# Mutating a minibinder against a Myxococcota PIN-family toxin

The binder covered a mostly helical surface of its target, the PIN-family toxin component of a Myxococcota toxin-antitoxin system. Aromatic side chains and small alanines lay across this patch, with several arginines among and around them. The binder, a miniprotein of 81 residues, met it with two helices and nearby loops.

Target sequence: MLVVLDTSVLVAAWRSRLGASFELIRLLRAGRFEIAVSVPLVVEYESALLRNMSPGQRPSHVTAFVDYLCRVAHKQDVFFLWRPVLNDPNDDMVVELAMASRASAIITHNLRDFVPAAGLGVRVLAPAQFLLHLQGR

Starting binder: MMFLDLDFKNLAELEATLDAGVEKEAAQYKEVPERNKEAFREYIVKMFEAYMEVAKEMHPEFPEIEALFEKAISKFLAATQ

Structure prediction before any mutation:
């Protein structure tokens, strides 16, 4: 199953070992699902994680993780042929990637920001909802 | 993501933290798809190296930190052959 992870998922996983987002990263490493990325999304991932480092982390931790994601992800070329439909251009690039890669869903902590994506036929799930799906529920 | 708690009081605590980290990541490796195993091994080594730099900065009183991290990396690589 191919999905797109919104940046909020990685930030949440980076901040807490106790949530659904952290467990999703463990399952991604285990090959239980696949992700699509694009160059703009990877740039945003790195930027957001650098802004959200704890005192015990360094840029090299972020770089190692982002490099790993790039090596295992489906790499999708995207072009700005899509008209903006959401309030945040970063969210529009996530929707564009999901459409271009034919991902089954966008996974995000910010469900409300992606409500218009349902009108484009893109399923949107919270991390906890996706975790239940992977568990057969 | 890989988390190590580097707020330790002595080298025995650090060694226990490193051994737990090696055990956890070696167990994860068994679940990693074959096509991703090499990338995963490289990623975990880089994470140990990044944490070694932090530990050395936080605890200049313990020159043995580098040797303990190198031992942990060696254990991880041996467990994931």
């Amino acid at each position: 199953m191919l999905v797109v992870l919104d940046t909020s998922v990685l930030v949440a996983a980076w901040r807490s070992r106790l949530g659904a987002s952290f467990e999703l990263i463990r399952l991604l490493r285990a090959g239980r699902f696949e992700i699509a990325v694009s160059v703009p999304l990877v740039v945003e991932y790195e930027s957001a994680l650098l802004r959200n480092m704890s005192p015990g982390q360094r840029p090299s931790h972020v770089t190692a993780f982002v490099d790993y994601l790039c090596r295992v992800a489906h790499k999708q070329d995207v072009f700005f042929l899509w008209r903006p439909v959401l309030n945040d251009p970063n969210d529009d690039m996530v929707v564009e990637l999901a459409m271009a890669s034919r991902a089954s869903a966008i996974i995000t902590h910010n469900l409300r920001d992606f409500v218009p994506a349902a009108g484009l036929g893109v399923r949107v799930l919270a991390p906890a909802q996706f975790l239940l799906h992977l568990q057969g529920r | 993501m890989m988390f190590l708690d580097l707020d330790f009081k002595n080298l025995a605590e650090l060694e226990a933290t490193l051994d737990a980290g090696v055990e956890k990541e070696a167990a994860q490796y068994k679940e990693v798809p074959e096509r991703n195993k090499e990338a995963f091994r490289e990623y975990i080594v880089k994470m140990f190296e990044a944490y070694m730099e932090v530990a050395k900065e936080m605890h200049p009183e313990f020159p043995e930190i580098e040797a303990l991290f190198e031992k942990a990396i060696s254990k991880f690589l041996a467990a994931t052959q």

All structures and outcomes here are model predictions, and none was checked by experiment. In each round a script mutated the parent, meaning the best design so far, and the variant was compared with it. Mutated positions always belong to the binder.

## Round 1: valine 54 to proline

Mutating valine 54 to proline gave a much poorer predicted binder. Val54, in the second helix, had packed against the target's Arg58, and the variant could not be placed reliably. Proline lacks the backbone NH that a helix uses for hydrogen bonding, so it may have distorted this stretch.

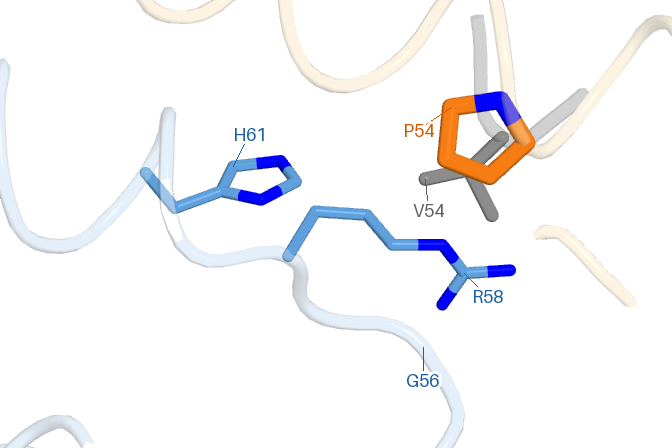
Valine 54 to proline, laid onto the parent's pose near Gly56, Arg58 and His61, with the old side chain gray, the new one orange and target residues blue. In every panel, a dashed line is a polar contact in that particular model; only those that persist from model to model count as bonds in the text.

## Round 2: alanine 39 to glutamine

With alanine 39 changed to glutamine, predicted affinity decreased sharply. Ala39, in the second helix, had rested against the target's Tyr68 and Arg71. The binder shifted, and Gln39 touched the target's Val39 instead. The original site probably had little room for a longer side chain.

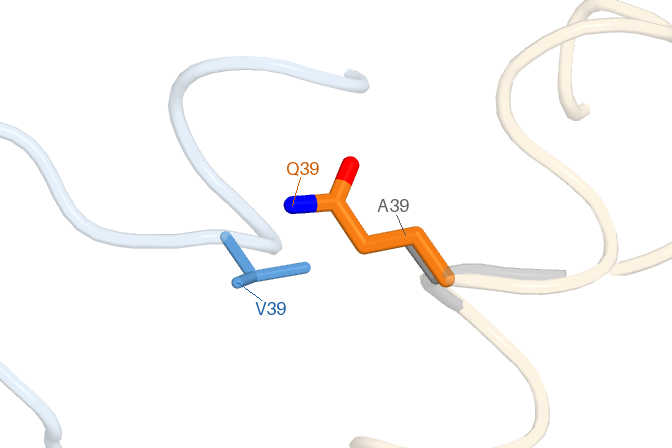
Alanine 39 to glutamine beside the target's Val39, with the old binder laid onto the new pose.

## Round 3: valine 54 to glutamine

Valine 54 to glutamine was expected to make a far weaker binder. No dependable pose emerged to replace the one with Val54 against the target's Arg58. Glutamine suits helices, so backbone distortion was an unlikely cause here. Both results at this position suggested that valine's compact, nonpolar shape mattered.

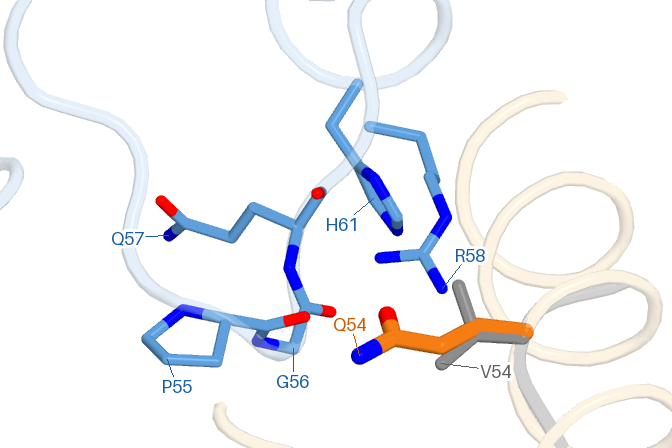
Valine 54 to glutamine, overlaid on the parent's pose near the target's Gln57, Arg58 and His61.

## Round 4: valine 32 to aspartate

Predicted affinity decreased greatly when valine 32 became aspartate. Val32, in the loop between the two helices, had only grazed the target's Arg29, and the variant's position was uncertain. So faint a contact did not explain the loss. Perhaps valine helped shape the loop.

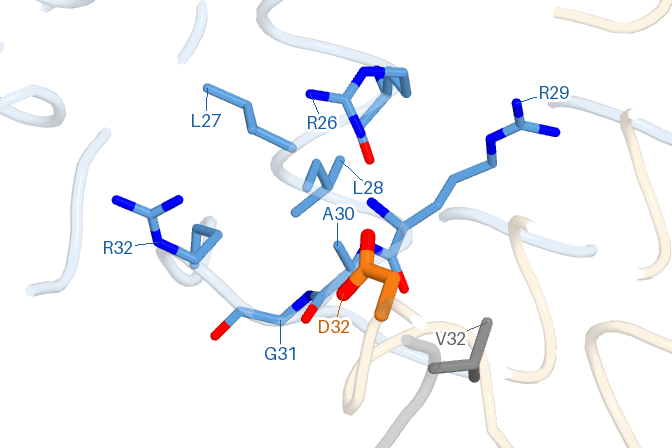
Valine 32 to aspartate, set on the parent's pose near the target's Arg29, Ala30 and Gly31.

## Round 5: asparagine 36 to valine, tyrosine 43 to leucine, lysine 46 to tyrosine

Changing asparagine 36 to valine, tyrosine 43 to leucine and lysine 46 to tyrosine produced a much poorer predicted binder. Along the second helix, Asn36 had touched the target's Val72, Tyr43 had lain against Ala64, Phe65 and Tyr68, and Lys46 had contacted Ala64 and formed a salt bridge with Asp67. The variant docked unconvincingly. It had given up a charge pair and a central aromatic ring, but no single mutation could be blamed.

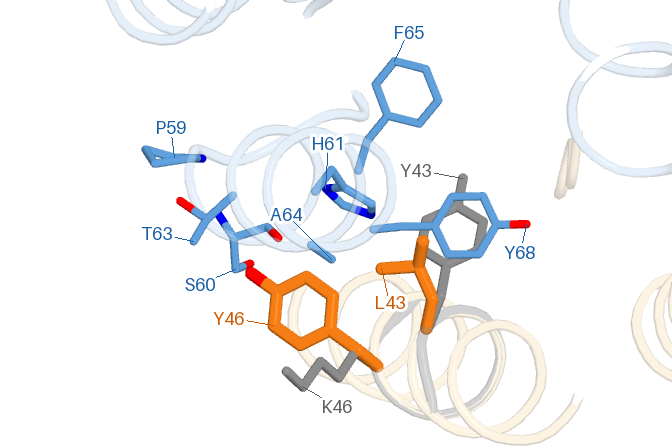
Tyrosine 43 to leucine and lysine 46 to tyrosine, laid onto the parent's pose near the target's Ala64, Phe65 and Tyr68.

## Round 6: methionine 1 to lysine

Replacing methionine 1 with lysine was expected to give a far weaker binder. Met1, at the tip of the N-terminal loop, had nestled against the target's Ala13, Trp14 and Phe65. With lysine, the model found no trustworthy arrangement. A charged amine was probably ill suited to that hydrophobic patch.

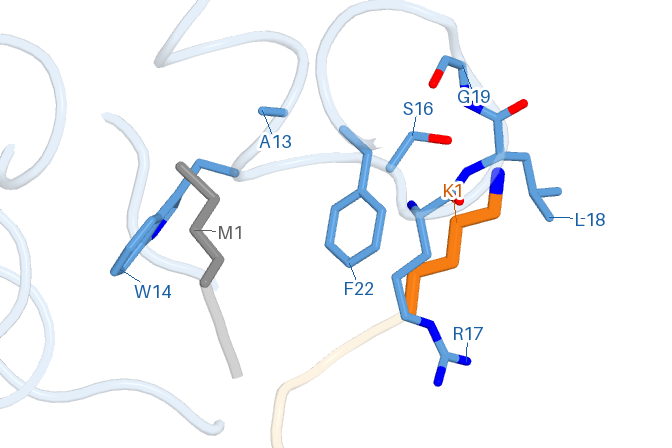
Methionine 1 to lysine, overlaid on the parent's pose near the target's Ala13, Trp14 and Arg17.

## Round 7: glutamate 31 to isoleucine, arginine 35 to tyrosine, tyrosine 43 to valine

Glutamate 31 to isoleucine, arginine 35 to tyrosine and tyrosine 43 to valine together brought a large decrease in predicted affinity. Glu31, in the first helix, had paired with the target's Arg26 and touched Ala30, while Arg35, in the second, had paired with the target's Glu34. The variant lacked both charges and had a much shorter side chain at 43. Any of these might have left its pose unresolved.

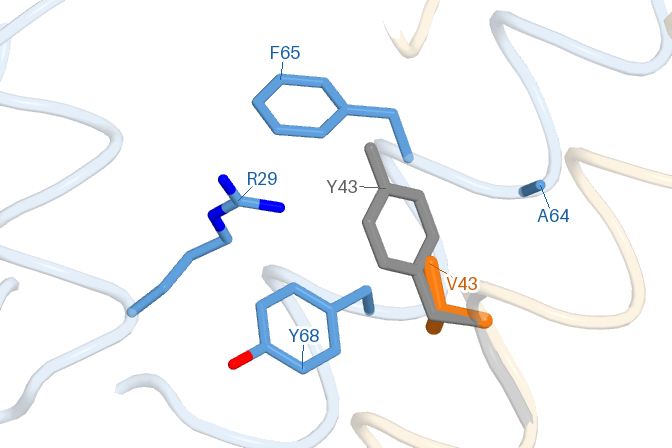
Tyrosine 43 to valine, set on the parent's pose near the target's Ala64, Phe65 and Tyr68.

## Round 8: asparagine 36 to glutamate

Mutating asparagine 36 to glutamate gave a better predicted binder, which became the parent. Early in the second helix, Glu36 packed against the target's Val72 just as Asn36 had. An extra negative charge might have suited this arginine-rich surface, but the contacts did not account for the gain.

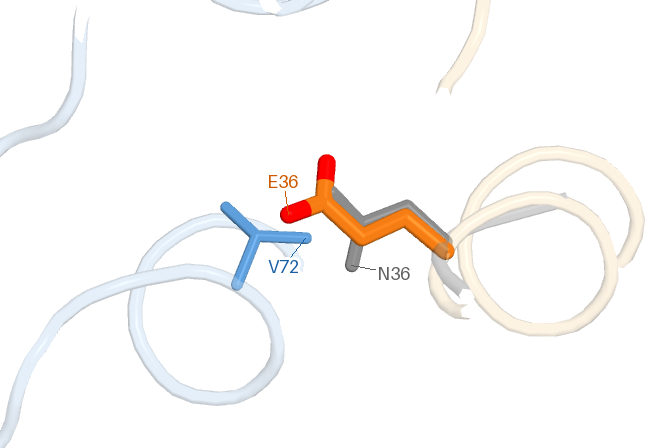
Asparagine 36 to glutamate beside the target's Val72.

## Round 9: glutamate 42 to histidine, tyrosine 43 to valine, glutamate 53 to serine

With glutamate 42 changed to histidine, tyrosine 43 to valine and glutamate 53 to serine, the design was expected to be a much weaker binder. All three sat in the second helix, where Glu42 had formed a salt bridge with the target's Arg71 and Glu53 had no lasting target contact. No credible complex was found. Losing that bridge or Tyr43's packing were plausible causes, though neither was isolated.

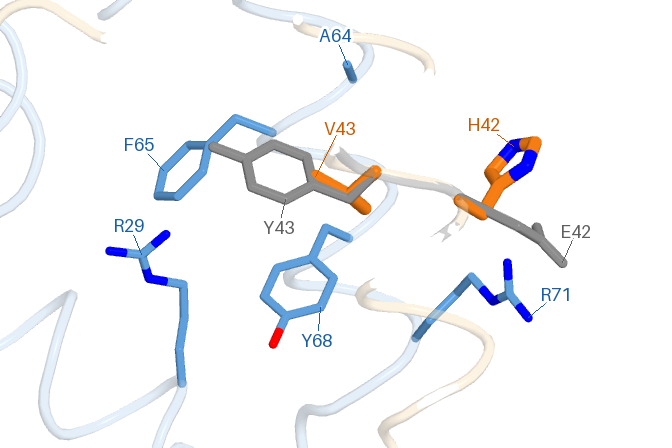
Glutamate 42 to histidine and tyrosine 43 to valine, laid onto the parent's pose near the target's Phe65, Tyr68 and Arg71.

## Round 10: alanine 39 to proline

Alanine 39 to proline made a far poorer predicted binder. Alanine had fitted against the target's Tyr68 and Arg71, whereas the proline variant had no clear placement. Together with the glutamine result, this suggested a need for a small residue that keeps the helix regular.

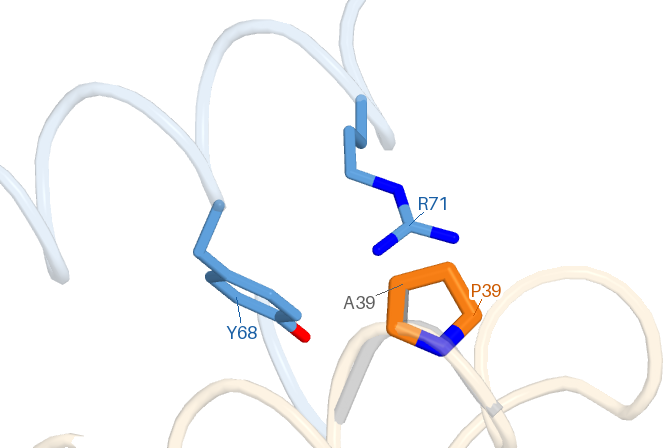
Alanine 39 to proline, overlaid on the parent's pose near the target's Tyr68 and Arg71.

## Round 11: glutamate 25 to aspartate

Predicted affinity decreased steeply on changing glutamate 25 to aspartate. Glu25 had reached from the first helix to form a salt bridge with the target's Arg29, and the variant's binding mode was uncertain. Aspartate keeps the charge but is shorter and less favorable in helices, either of which might have mattered.

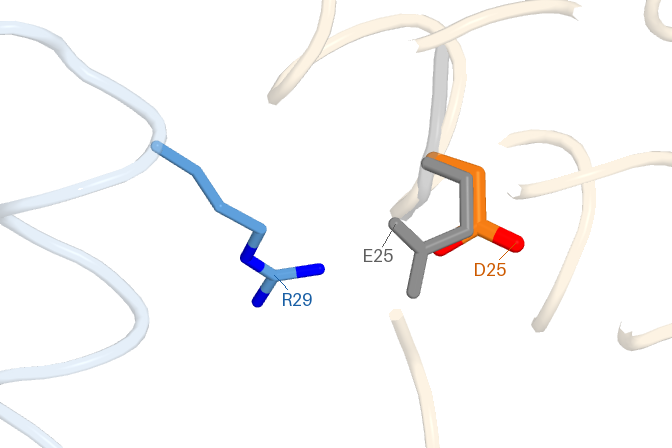
Glutamate 25 to aspartate, set on the parent's pose near the target's Arg29.

## Round 12: tyrosine 43 to methionine

Tyrosine 43 to methionine left predicted affinity about the same, and the parent was kept. Met43 covered the same target residues, Ala64, Phe65 and Tyr68, so a long, flexible nonpolar chain apparently could stand in for the ring. Elsewhere, the binder's Phe3 gained packing against Trp14 and Phe22, and its Gln28 made a hydrogen bond to the backbone of Arg26. Its Phe40 lost touch with Tyr68.

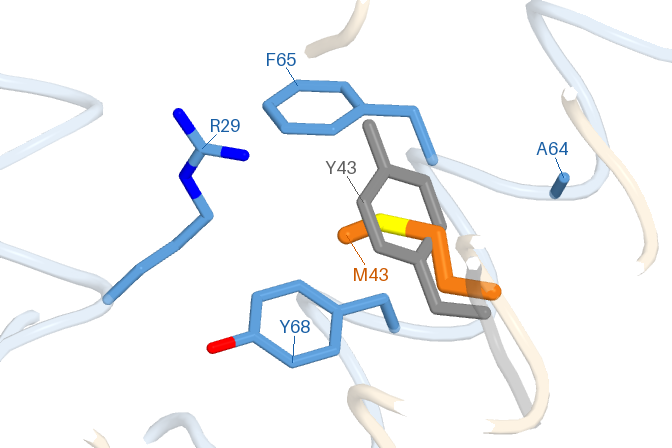
Tyrosine 43 to methionine among the target's Ala64, Phe65 and Tyr68.

## Round 13: proline 33 to glutamate

Swapping proline 33 for glutamate was expected to yield a much weaker binder. Glu33 still touched the target's Gly31, as proline had, but the binder's Glu25 lost its salt bridge with Arg29. Proline's rigidity may have set the connecting loop so that both helices lined up with the target.

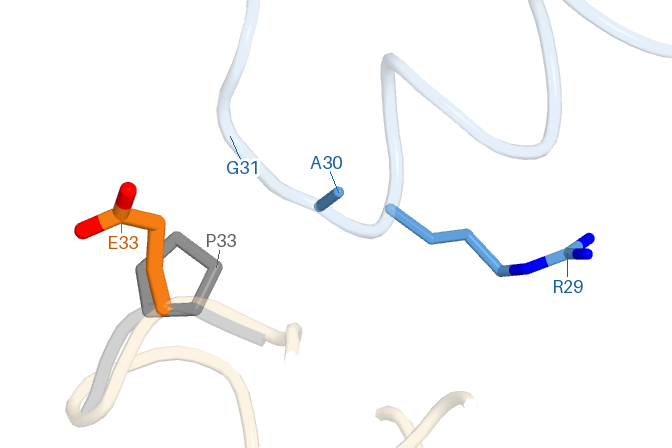
Proline 33 to glutamate near the target's Arg29, Ala30 and Gly31.

## Round 14: glutamate 31 to methionine, methionine 47 to leucine, alanine 50 to glycine

Glutamate 31 to methionine, methionine 47 to leucine and alanine 50 to glycine combined into a far poorer predicted binder. Glu31 had paired with the target's Arg26. In the second helix, Met47 had packed against the target's His61, and Ala50 against Ser60 and His61. The variant could not be docked with confidence. Lost charge, altered packing and a glycine-loosened helix were all possible reasons.

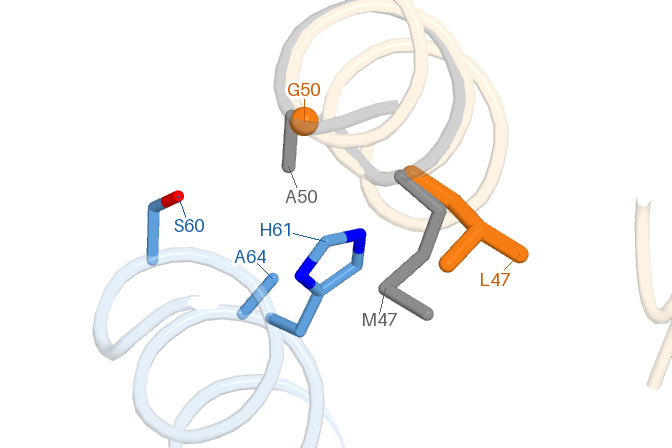
Methionine 47 to leucine and alanine 50 to glycine, laid onto the parent's pose near the target's Ser60, His61 and Ala64.

## Round 15: glutamine 28 to glutamate

Predicted affinity increased when glutamine 28 became glutamate, and this variant took over as parent. In the first helix, Gln28 had packed against the target's Arg29 and hydrogen-bonded to it. Glu28 formed a salt bridge with it instead. The gain probably came from adding a complementary charge with almost no change in shape.

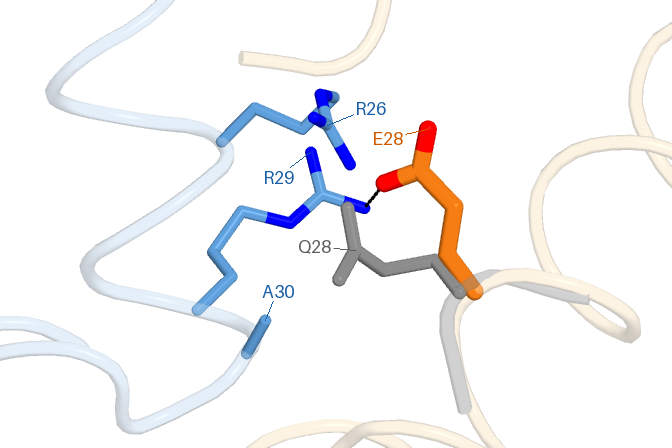
Glutamine 28 to glutamate near the target's Arg26, Arg29 and Ala30.

## Round 16: glutamate 36 to asparagine, phenylalanine 40 to methionine, glutamate 42 to aspartate

Changing glutamate 36 to asparagine, phenylalanine 40 to methionine and glutamate 42 to aspartate gave a design expected to be a stronger binder. It became the parent, undoing round 8's mutation. All three second-helix positions kept their target partners: Asn36 touched Val72, Met40 packed against Arg29 and Tyr68, and Asp42 paired with Arg71. Flexible methionine or shorter aspartate may have fitted more closely, but the contacts did not show which change helped.

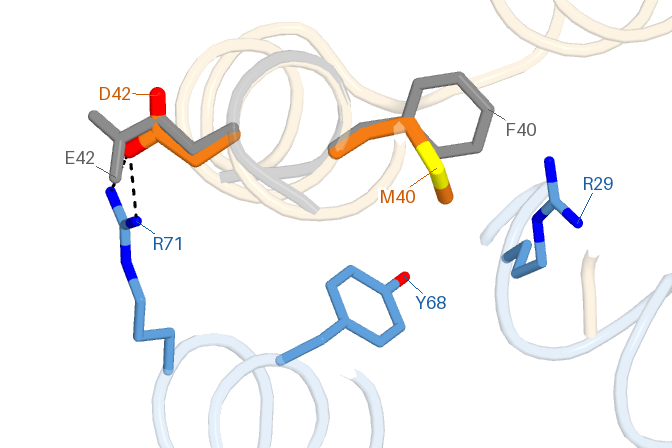
Phenylalanine 40 to methionine and glutamate 42 to aspartate near the target's Arg29, Tyr68 and Arg71.

## Round 17: asparagine 36 to aspartate

Asparagine 36 to aspartate made an essentially equal predicted binder, so the parent stayed. Asp36 touched the target's Val72 as asparagine had. Negative charge at this position therefore seemed to offer no general advantage.

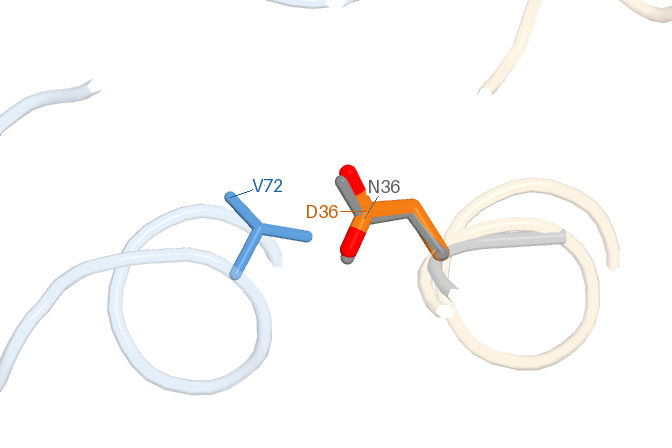
Asparagine 36 to aspartate beside the target's Val72.

## Round 18: glutamate 25 to glutamine, glutamate 38 to arginine, tyrosine 51 to tryptophan

With glutamate 25 changed to glutamine, glutamate 38 to arginine and tyrosine 51 to tryptophan, predicted affinity hardly moved, and the parent was retained. Gln25 gave up the salt bridge to the target's Arg29. In the second helix, Arg38 only brushed the target's Arg71, like Glu38 before it, while Trp51 kept tyrosine's contact with His61 and also reached Gly56 and Gln57. The wider packing may have offset the lost bridge, or Glu28 may have made that bridge dispensable.

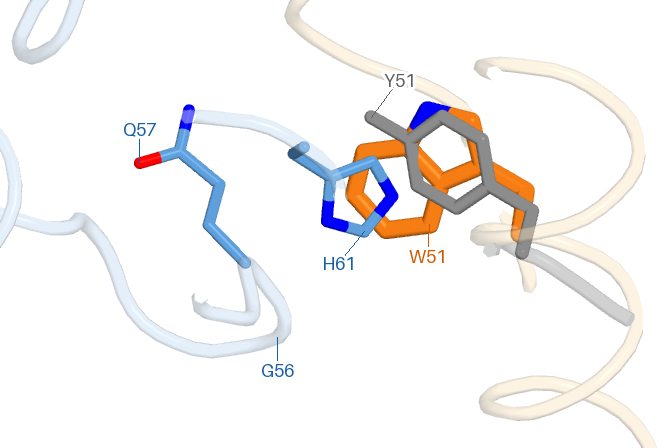
Tyrosine 51 to tryptophan near the target's Gly56, Gln57 and His61.

## The resulting design

The best design came from round 16. It was a far better predicted binder than the start, with a confidently modelled interface. It carried glutamine 28 to glutamate, phenylalanine 40 to methionine and glutamate 42 to aspartate.

Final binder: MMFLDLDFKNLAELEATLDAGVEKEAAEYKEVPERNKEAMRDYIVKMFEAYMEVAKEMHPEFPEIEALFEKAISKFLAATQ

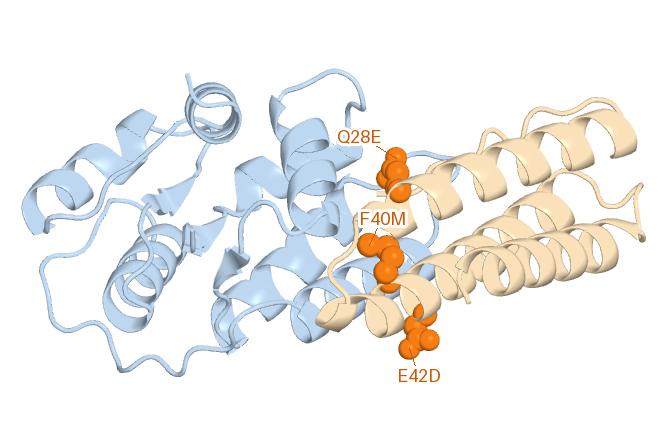
The whole final complex, with the target pale blue, the binder pale orange and side chains that differ from the start as orange spheres.

## What the target favored

The predictions favored nonpolar packing flanked by complementary charges. Binder position 1 suited methionine, against the target's Ala13, Trp14 and Phe65. Position 43 accepted tyrosine or methionine over Ala64, Phe65 and Tyr68, and Met40 lay against Arg29 and Tyr68. Small Ala39 fitted against Tyr68 and Arg71, compact Val54 met Arg58, and Met47, Ala50 and Tyr51 gathered around His61.

Acidic binder residues answered the target's arginines: Glu25 and Glu28 paired with Arg29, Asp42 with Arg71, and Glu57 with Arg58. Of these, only Glu28 was introduced alone and shown to raise predicted affinity. The binder's Arg35 paired with the target's Glu34, while position 36 tolerated asparagine, aspartate or glutamate.

The models disfavored proline or glutamine at 39 and 54, lysine at 1, aspartate at 25, and acidic replacements for the loop's Val32 and Pro33. Leucine and valine at 43 appeared only in combinations that fared poorly, so the case against them was less certain.